The target is a 3-keto-5-aminohexanoate cleavage protein from Actinomycetes, with the sequence: MAANQGESGIDDISALLVTRGVGIEACVLSVDDVRAFLRRGGWSRFARLVVEPLEQDPADAIALSTEMEALLATADVGLPELHHGIGTASWTIMRRAVAHGDSIRTGLEDTTVAEDGSVVGSNAELVSAAVSIMRSTAPR

The starting nanobody, numbered sequentially rather than by an antibody scheme, is: QVQLQESGGGLVQAGGSLRLSCAVSGITIRRNVMYWYRQAPGKQRELVAIILTDGDTYYADSAKGRFTISRDNTKNTVYLQMDNLKPEDTAVYYCNAPYGIDSYWGQGTQVTVSS

Co-folded model of the target and the binder:
Amino acid sequence: MAANQGESGIDDISALLVTRGVGIEACVLSVDDVRAFLRRGGWSRFARLVVEPLEQDPADAIALSTEMEALLATADVGLPELHHGIGTASWTIMRRAVAHGDSIRTGLEDTTVAEDGSVVGSNAELVSAAVSIMRSTAPR
Amino acid sequence: QVQLQESGGGLVQAGGSLRLSCAVSGITIRRNVMYWYRQAPGKQRELVAIILTDGDTYYADSAKGRFTISRDNTKNTVYLQMDNLKPEDTAVYYCNAPYGIDSYWGQGTQVTVSS
Repeated sequence: MAANQGESGIDDISALLVTRGVGIEACVLSVDDVRAFLRRGGWSRFARLVVEPLEQDPADAIALSTEMEALLATADVGLPELHHGIGTASWTIMRRAVAHGDSIRTGLEDTTVAEDGSVVGSNAELVSAAVSIMRSTAPR
Repeated sequence: QVQLQESGGGLVQAGGSLRLSCAVSGITIRRNVMYWYRQAPGKQRELVAIILTDGDTYYADSAKGRFTISRDNTKNTVYLQMDNLKPEDTAVYYCNAPYGIDSYWGQGTQVTVSS
């Protein structure tokens, strides 16, 4: 069963439901999370690695994501990466991920403000903006 | 503009040592993760070493115990001390700095280890 990201605003339930049949996502929020993840091993049981910096300042979020990715690169984890950020950092994180050829995720739990500063009232608006980023950005 | 310039490569006999330098401008290395990569002819570029913002270091298995990444924040310079060099270490060595949504690379320095 696939967990619907951002619908009804129940992210904690979505994370729990992923364990039930679609594949389990490994989520890292910090450098310490990455250290624990690498120490545990057994990475092939996960469908993907989710990198979610919680810093709301875009520069800080990028620095944190970069540090997490640097540590992940010390091992051959072999999982596809998915990135999403929080608040104003959401857009910068998504653009960076697309430029790297990674997957993205968005929803009202991540941000209620569009990249241009306007208020967003629906997940459909966020998904449309994310699709536009994917179409306008070539992977590097 | 961010610029990275590697130096210190050269020809060395197996078992010898080299110290590579990466002079950095346009960013402060104290607040940035720094990398060394290498690329041997006909092979993909591979990670060698990482120094994190808190000073923790990490190494590829091929480098552990022989290579040491370090930095001098007052000179804004990253180093790679390479000891007990083997012919398999022959490659162009690159330093790398991710910054913002971009990744910056130096032009590389050749290391050649003769048997």

All structures and all shifts in binding described here are computed predictions, untested by experiment.

The first step is I50F, in the binder's CDR2. The starting design has no reliably modelled position on the target, so I50 has no contacts to describe. With the change, the design ranks far higher. A defined complex emerges in which F50 lies against A70 and T74, a turn apart on a target helix. Their short side chains probably leave a shallow surface that a flat aromatic ring covers well. I50F is carried forward.

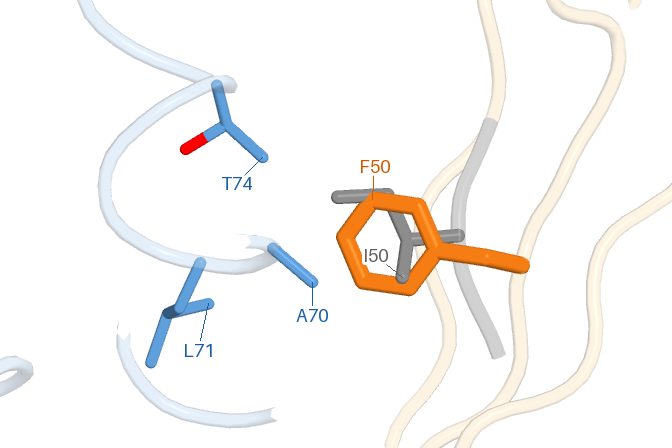
The I50F change, with the old side chain in gray, the new one in orange and target residues A70, L71 and T74 in blue. Here and below, any dashes link polar atoms that lie close in one sampled model; only those that persist from model to model count as bonds in the text.

The next step, D56N, alters a CDR2 aspartate that forms a salt bridge with R35 of the target. Predicted affinity falls sharply relative to the best design so far, and the change is dropped. N56 only grazes R35. Because asparagine is nearly the same size as aspartate and can still form hydrogen bonds, the loss most likely comes from removing the negative charge.

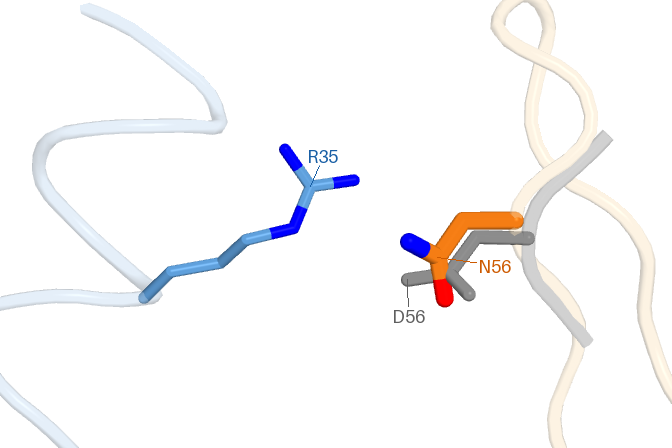
The D56N change beside target residue R35.

D54L replaces a nearby CDR2 aspartate, also paired with the target's R35, with leucine. This variant is predicted to bind far worse and can no longer be placed on the target with confidence. Leucine offers an arginine neither charge nor side-chain hydrogen bonds, and the result suggests that D56 alone cannot secure this part of the interface. Both aspartates are retained.

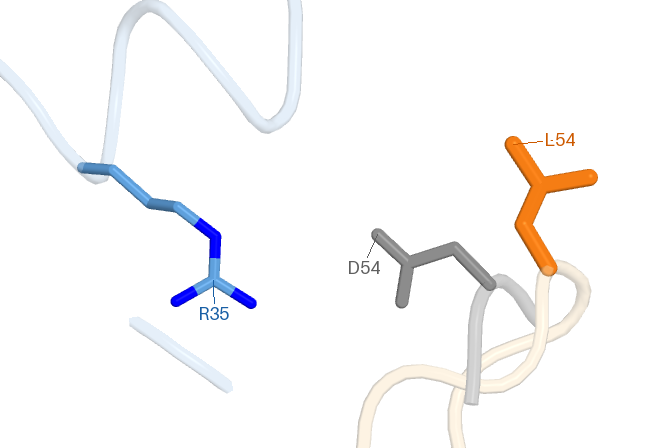
The D54L change, shown with R35 of the target.

F50W+D56Y puts larger aromatic residues at two binder positions, one resting on the target's A70 and T74 and the other bridging to its R35. The pair ranks far lower and is discarded. No dependable complex is predicted. Losing the charge at position 56 could be enough to explain this, as D56N suggests, so the effect of tryptophan at position 50 cannot be judged separately.

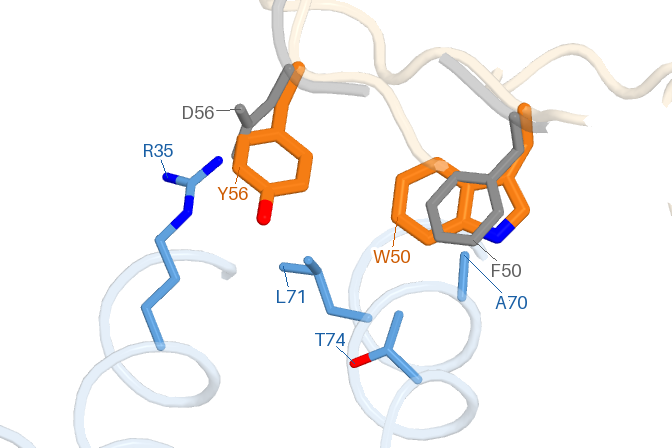
The F50W+D56Y changes with target residues R35, A70, L71 and T74.

In L52K, lysine takes the place of a CDR2 leucine that lies against the target's E67. Predicted affinity falls steeply, and L52 stays. The variant has no well-defined binding geometry, although a lysine might have been expected to pair with the glutamate. The target's V31, L71 and R35 are also in the vicinity, so a plausible reading is that the new charge is poorly accommodated among nonpolar groups and near an arginine.

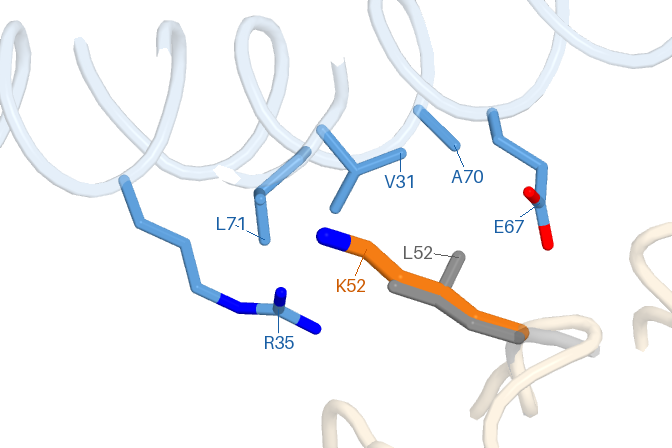
The L52K variant laid onto the earlier design's pose, with target residues V31, R35, E67, A70 and L71.

F50L exchanges the binder's ring over target residues A70 and T74 for a branched aliphatic side chain. The design is predicted to bind far worse, so F50 is kept. As with the original isoleucine, the nanobody has no settled position on the target. Hydrophobicity alone appears insufficient here, and the breadth and flatness of the ring probably matter.

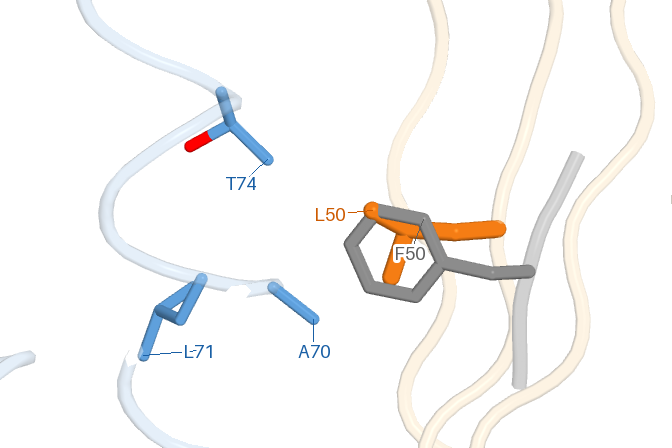
The F50L change facing target residues A70, L71 and T74.

T53S+Y58R changes two CDR2 residues. T53 sits against the target's E67 and makes hydrogen bonds to it, including a backbone bond, while Y58 rests on the target's T74. The combination ranks higher and becomes the best design so far. S53 preserves the hydrogen bonds but gives up the packing, R58 lies along both L71 and T74, and the binder's F50 now reaches L71 as well. Fuller coverage of this leucine may outweigh the cost of bringing R58 close to the like charge of the target's R35. Neither change is tested alone, so the gain belongs to the pair.

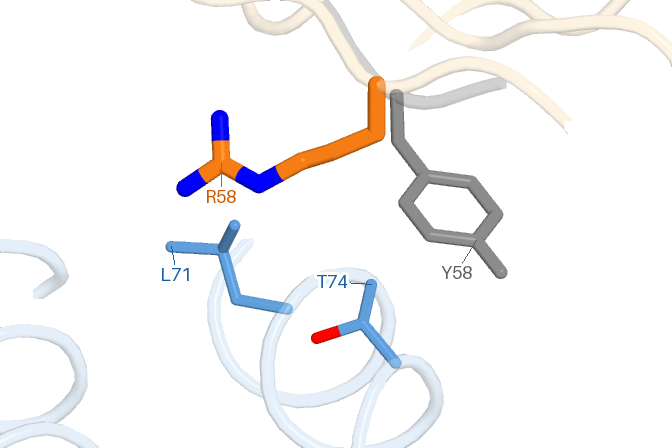
The Y58R change with target residues L71 and T74.

R31K concerns a CDR1 arginine that leans on the target's D60 and forms a salt bridge with it. Predicted affinity is essentially unchanged, and the change is not adopted. K31 reproduces both interactions, which suggests that the particular shape of arginine is not needed here.

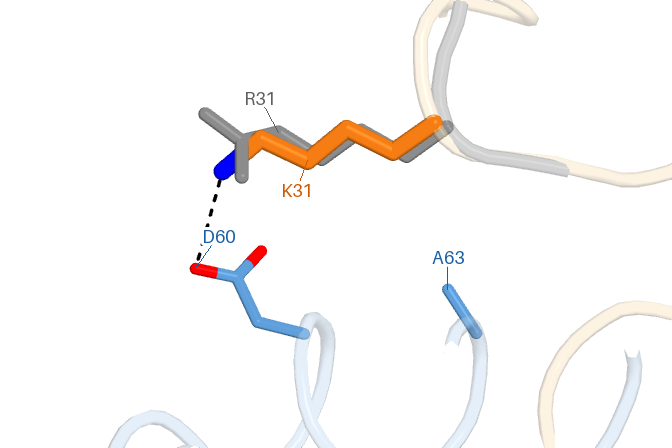
The R31K change near D60 and A63 of the target.

At the adjacent binder position, N32H replaces an asparagine that only brushes the target's A63 and E67. The variant ranks about level with the best design so far, which keeps N32. The histidine does settle against A63, but contact with so small a side chain apparently adds little.

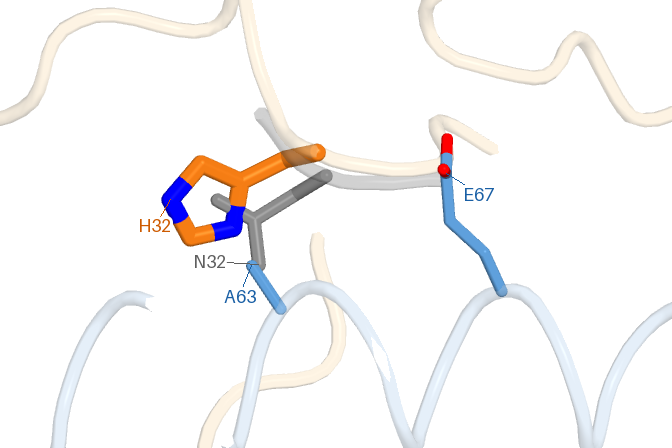
The N32H change with target residues A63 and E67.

R31L substitutes leucine for the binder arginine that pairs with the target's D60. The design is predicted to bind about as well as before, and R31 remains. L31 forms no salt bridge and makes only glancing contact with the target's D60, A63 and E67. Taken with R31K, this implies that the ion pair contributes little overall, perhaps because water competes for it. The contrast with the binder's D54 and D56 shows how unequal salt bridges within one modelled interface can be.

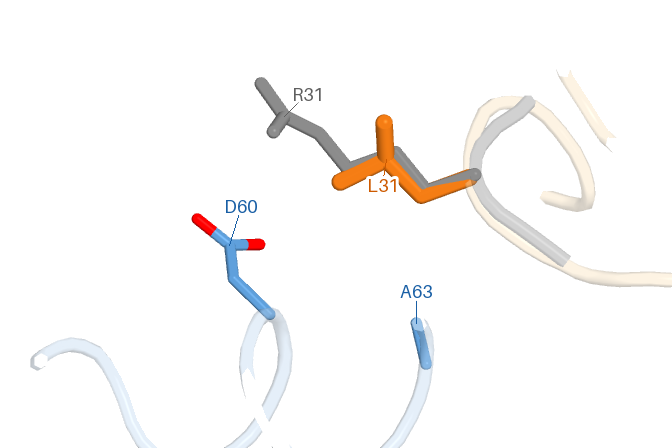
The R31L change, shown with target residues D60 and A63.

G100Y adds a side chain in CDR3, where glycine scarcely reaches the target's I62 and R96. Predicted affinity rises, and the change is carried forward. Y100 fits against P58, A59, I62 and T92 of the target, while the neighbouring binder residue I101 loses its contact with R96. The ring probably helps by covering a largely nonpolar patch that glycine leaves open, and replacing glycine may also make the loop less flexible.

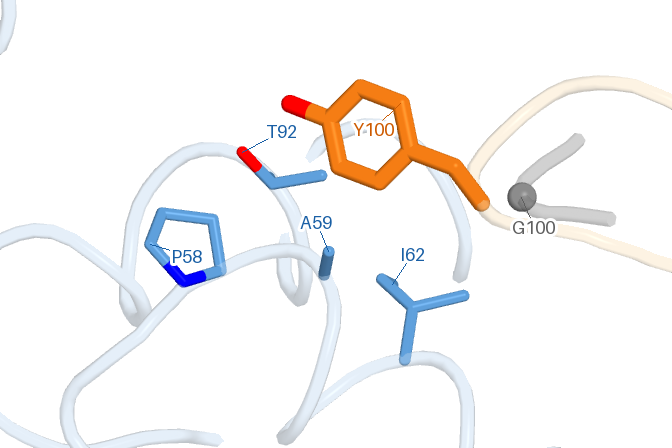
The G100Y change among target residues P58, A59, I62 and T92.

Y35L changes a tyrosine in the binder's CDR1 that has only marginal contact with the target's A70. The ranking hardly moves, and Y35 is retained. L35 makes no persistent contact with the target, but the interface shifts elsewhere. The binder's Y100 gains a backbone hydrogen bond to R96, and its I101 meets R96 and A99. Meanwhile, binder residue V33 loses its backbone hydrogen bond to E67, R58 leaves T74, and Y100 leaves P58. These gains and losses may roughly cancel.

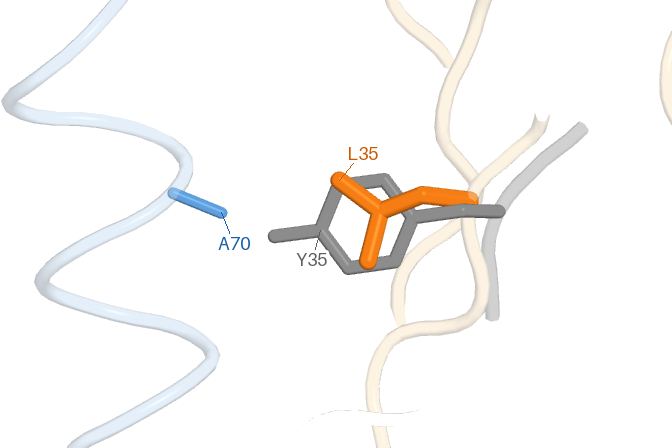
The Y35L change beside A70 of the target.

L52K is next applied to the design carrying S53, R58 and Y100, in which L52 touches both E67 and L71 of the target. The variant ranks far lower and is set aside. Again no reliable complex is obtained. The gains made elsewhere do not rescue lysine, which supports the inference that this site suits a nonpolar side chain better than a positive one.

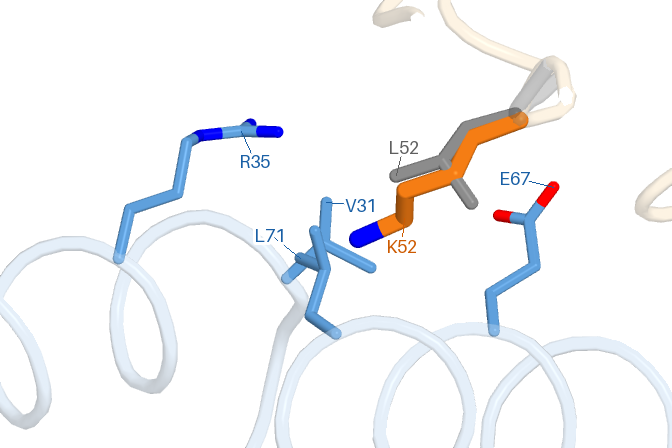
The L52K variant superimposed on the earlier design's pose, with target residues V31, R35, E67 and L71.

F50P introduces proline where the binder's phenylalanine now spans the target's A70, L71 and T74. The design is predicted to bind worse, and F50 stays. P50 still touches A70 and T74 but not L71. The binder's V33 and Y35 come to rest on A70 and its L47 on A73, while R31 no longer packs against the target's D60 and V33 loses both its packing and its backbone hydrogen bond with E67. The nanobody seems to shift around the smaller residue without recovering what the aromatic ring provides. A defined complex survives, unlike with isoleucine or leucine, but those were tested before S53, R58 and Y100 were present, so proline is not necessarily the better substitute.

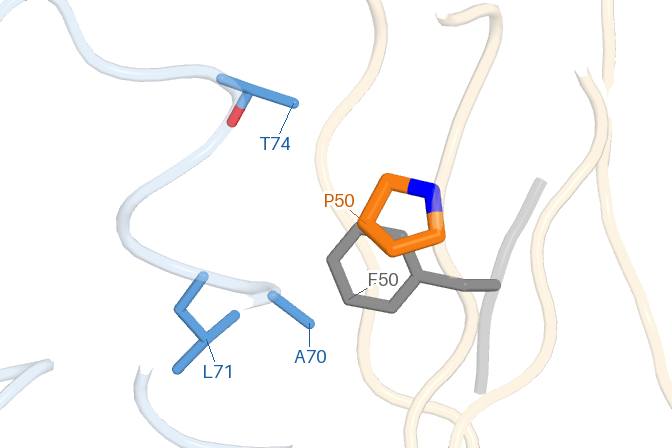
The F50P change with target residues A70, L71 and T74.

V33A+S53R alters two binder residues that engage the target's E67. V33, in CDR1, lies against T66 and E67 and makes a backbone hydrogen bond to the latter, while S53 supplies further hydrogen bonds from CDR2. Predicted affinity falls by a wide margin, and neither change is kept. The variant has no trustworthy placement from which to read new contacts. Alanine may give up useful packing, and arginine, despite its complementary charge, may be too long to reproduce serine's close bonding, but the two effects cannot be separated.

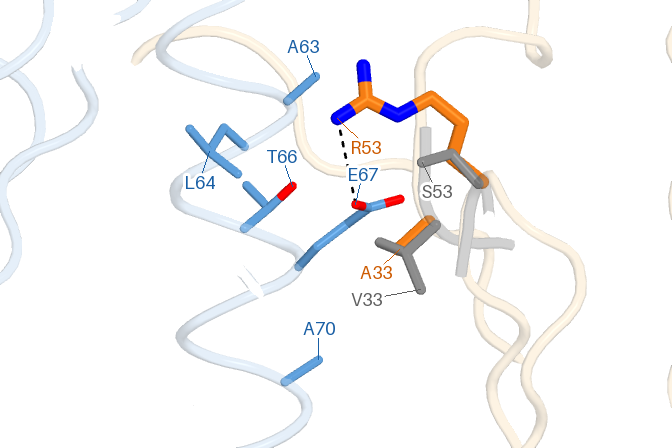
The V33A+S53R changes with target residues A63, L64, T66, E67 and A70.

The best design overall carries I50F+T53S+Y58R+G100Y. It ranks far higher than the starting nanobody and has a confidently predicted interface. Its sequence is: QVQLQESGGGLVQAGGSLRLSCAVSGITIRRNVMYWYRQAPGKQRELVAFILSDGDTRYADSAKGRFTISRDNTKNTVYLQMDNLKPEDTAVYYCNAPYYIDSYWGQGTQVTVSS

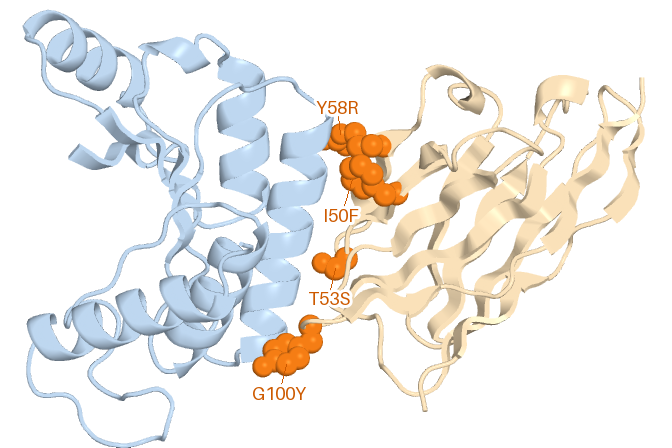
The final complex, with the target in pale blue, the binder in pale orange and the side chains that differ from the start as orange spheres.

The predictions favor a binder that covers the target's helical surface from P58 to T74 and presents negative charge to its R35. CDR2 carries most of this interface. It is best served by phenylalanine at position 50 over the target's A70, L71 and T74, by a nonpolar leucine at 52, and by aspartates at both 54 and 56. A small hydroxyl side chain at 53, bonded to the target's E67, and an arginine at 58, lying along L71 and T74, are favored as a pair. In CDR3, tyrosine at 100 extends the interface onto the target's P58, A59, I62 and T92. The binder's V33 and P98 also meet the helix at T66, though neither is tested alone, whereas binder positions 31, 32 and 35 tolerate the substitutions tried without benefiting from them.

The predictions argue against removing either negative charge facing the target's R35, replacing the ring at binder position 50 with an aliphatic residue or proline, or combining a smaller residue at 33 with arginine at 53. They also disfavor lysine at 52, even with the target's E67 alongside, which suggests that a charged residue must suit its whole neighbourhood as well as its nearest partner.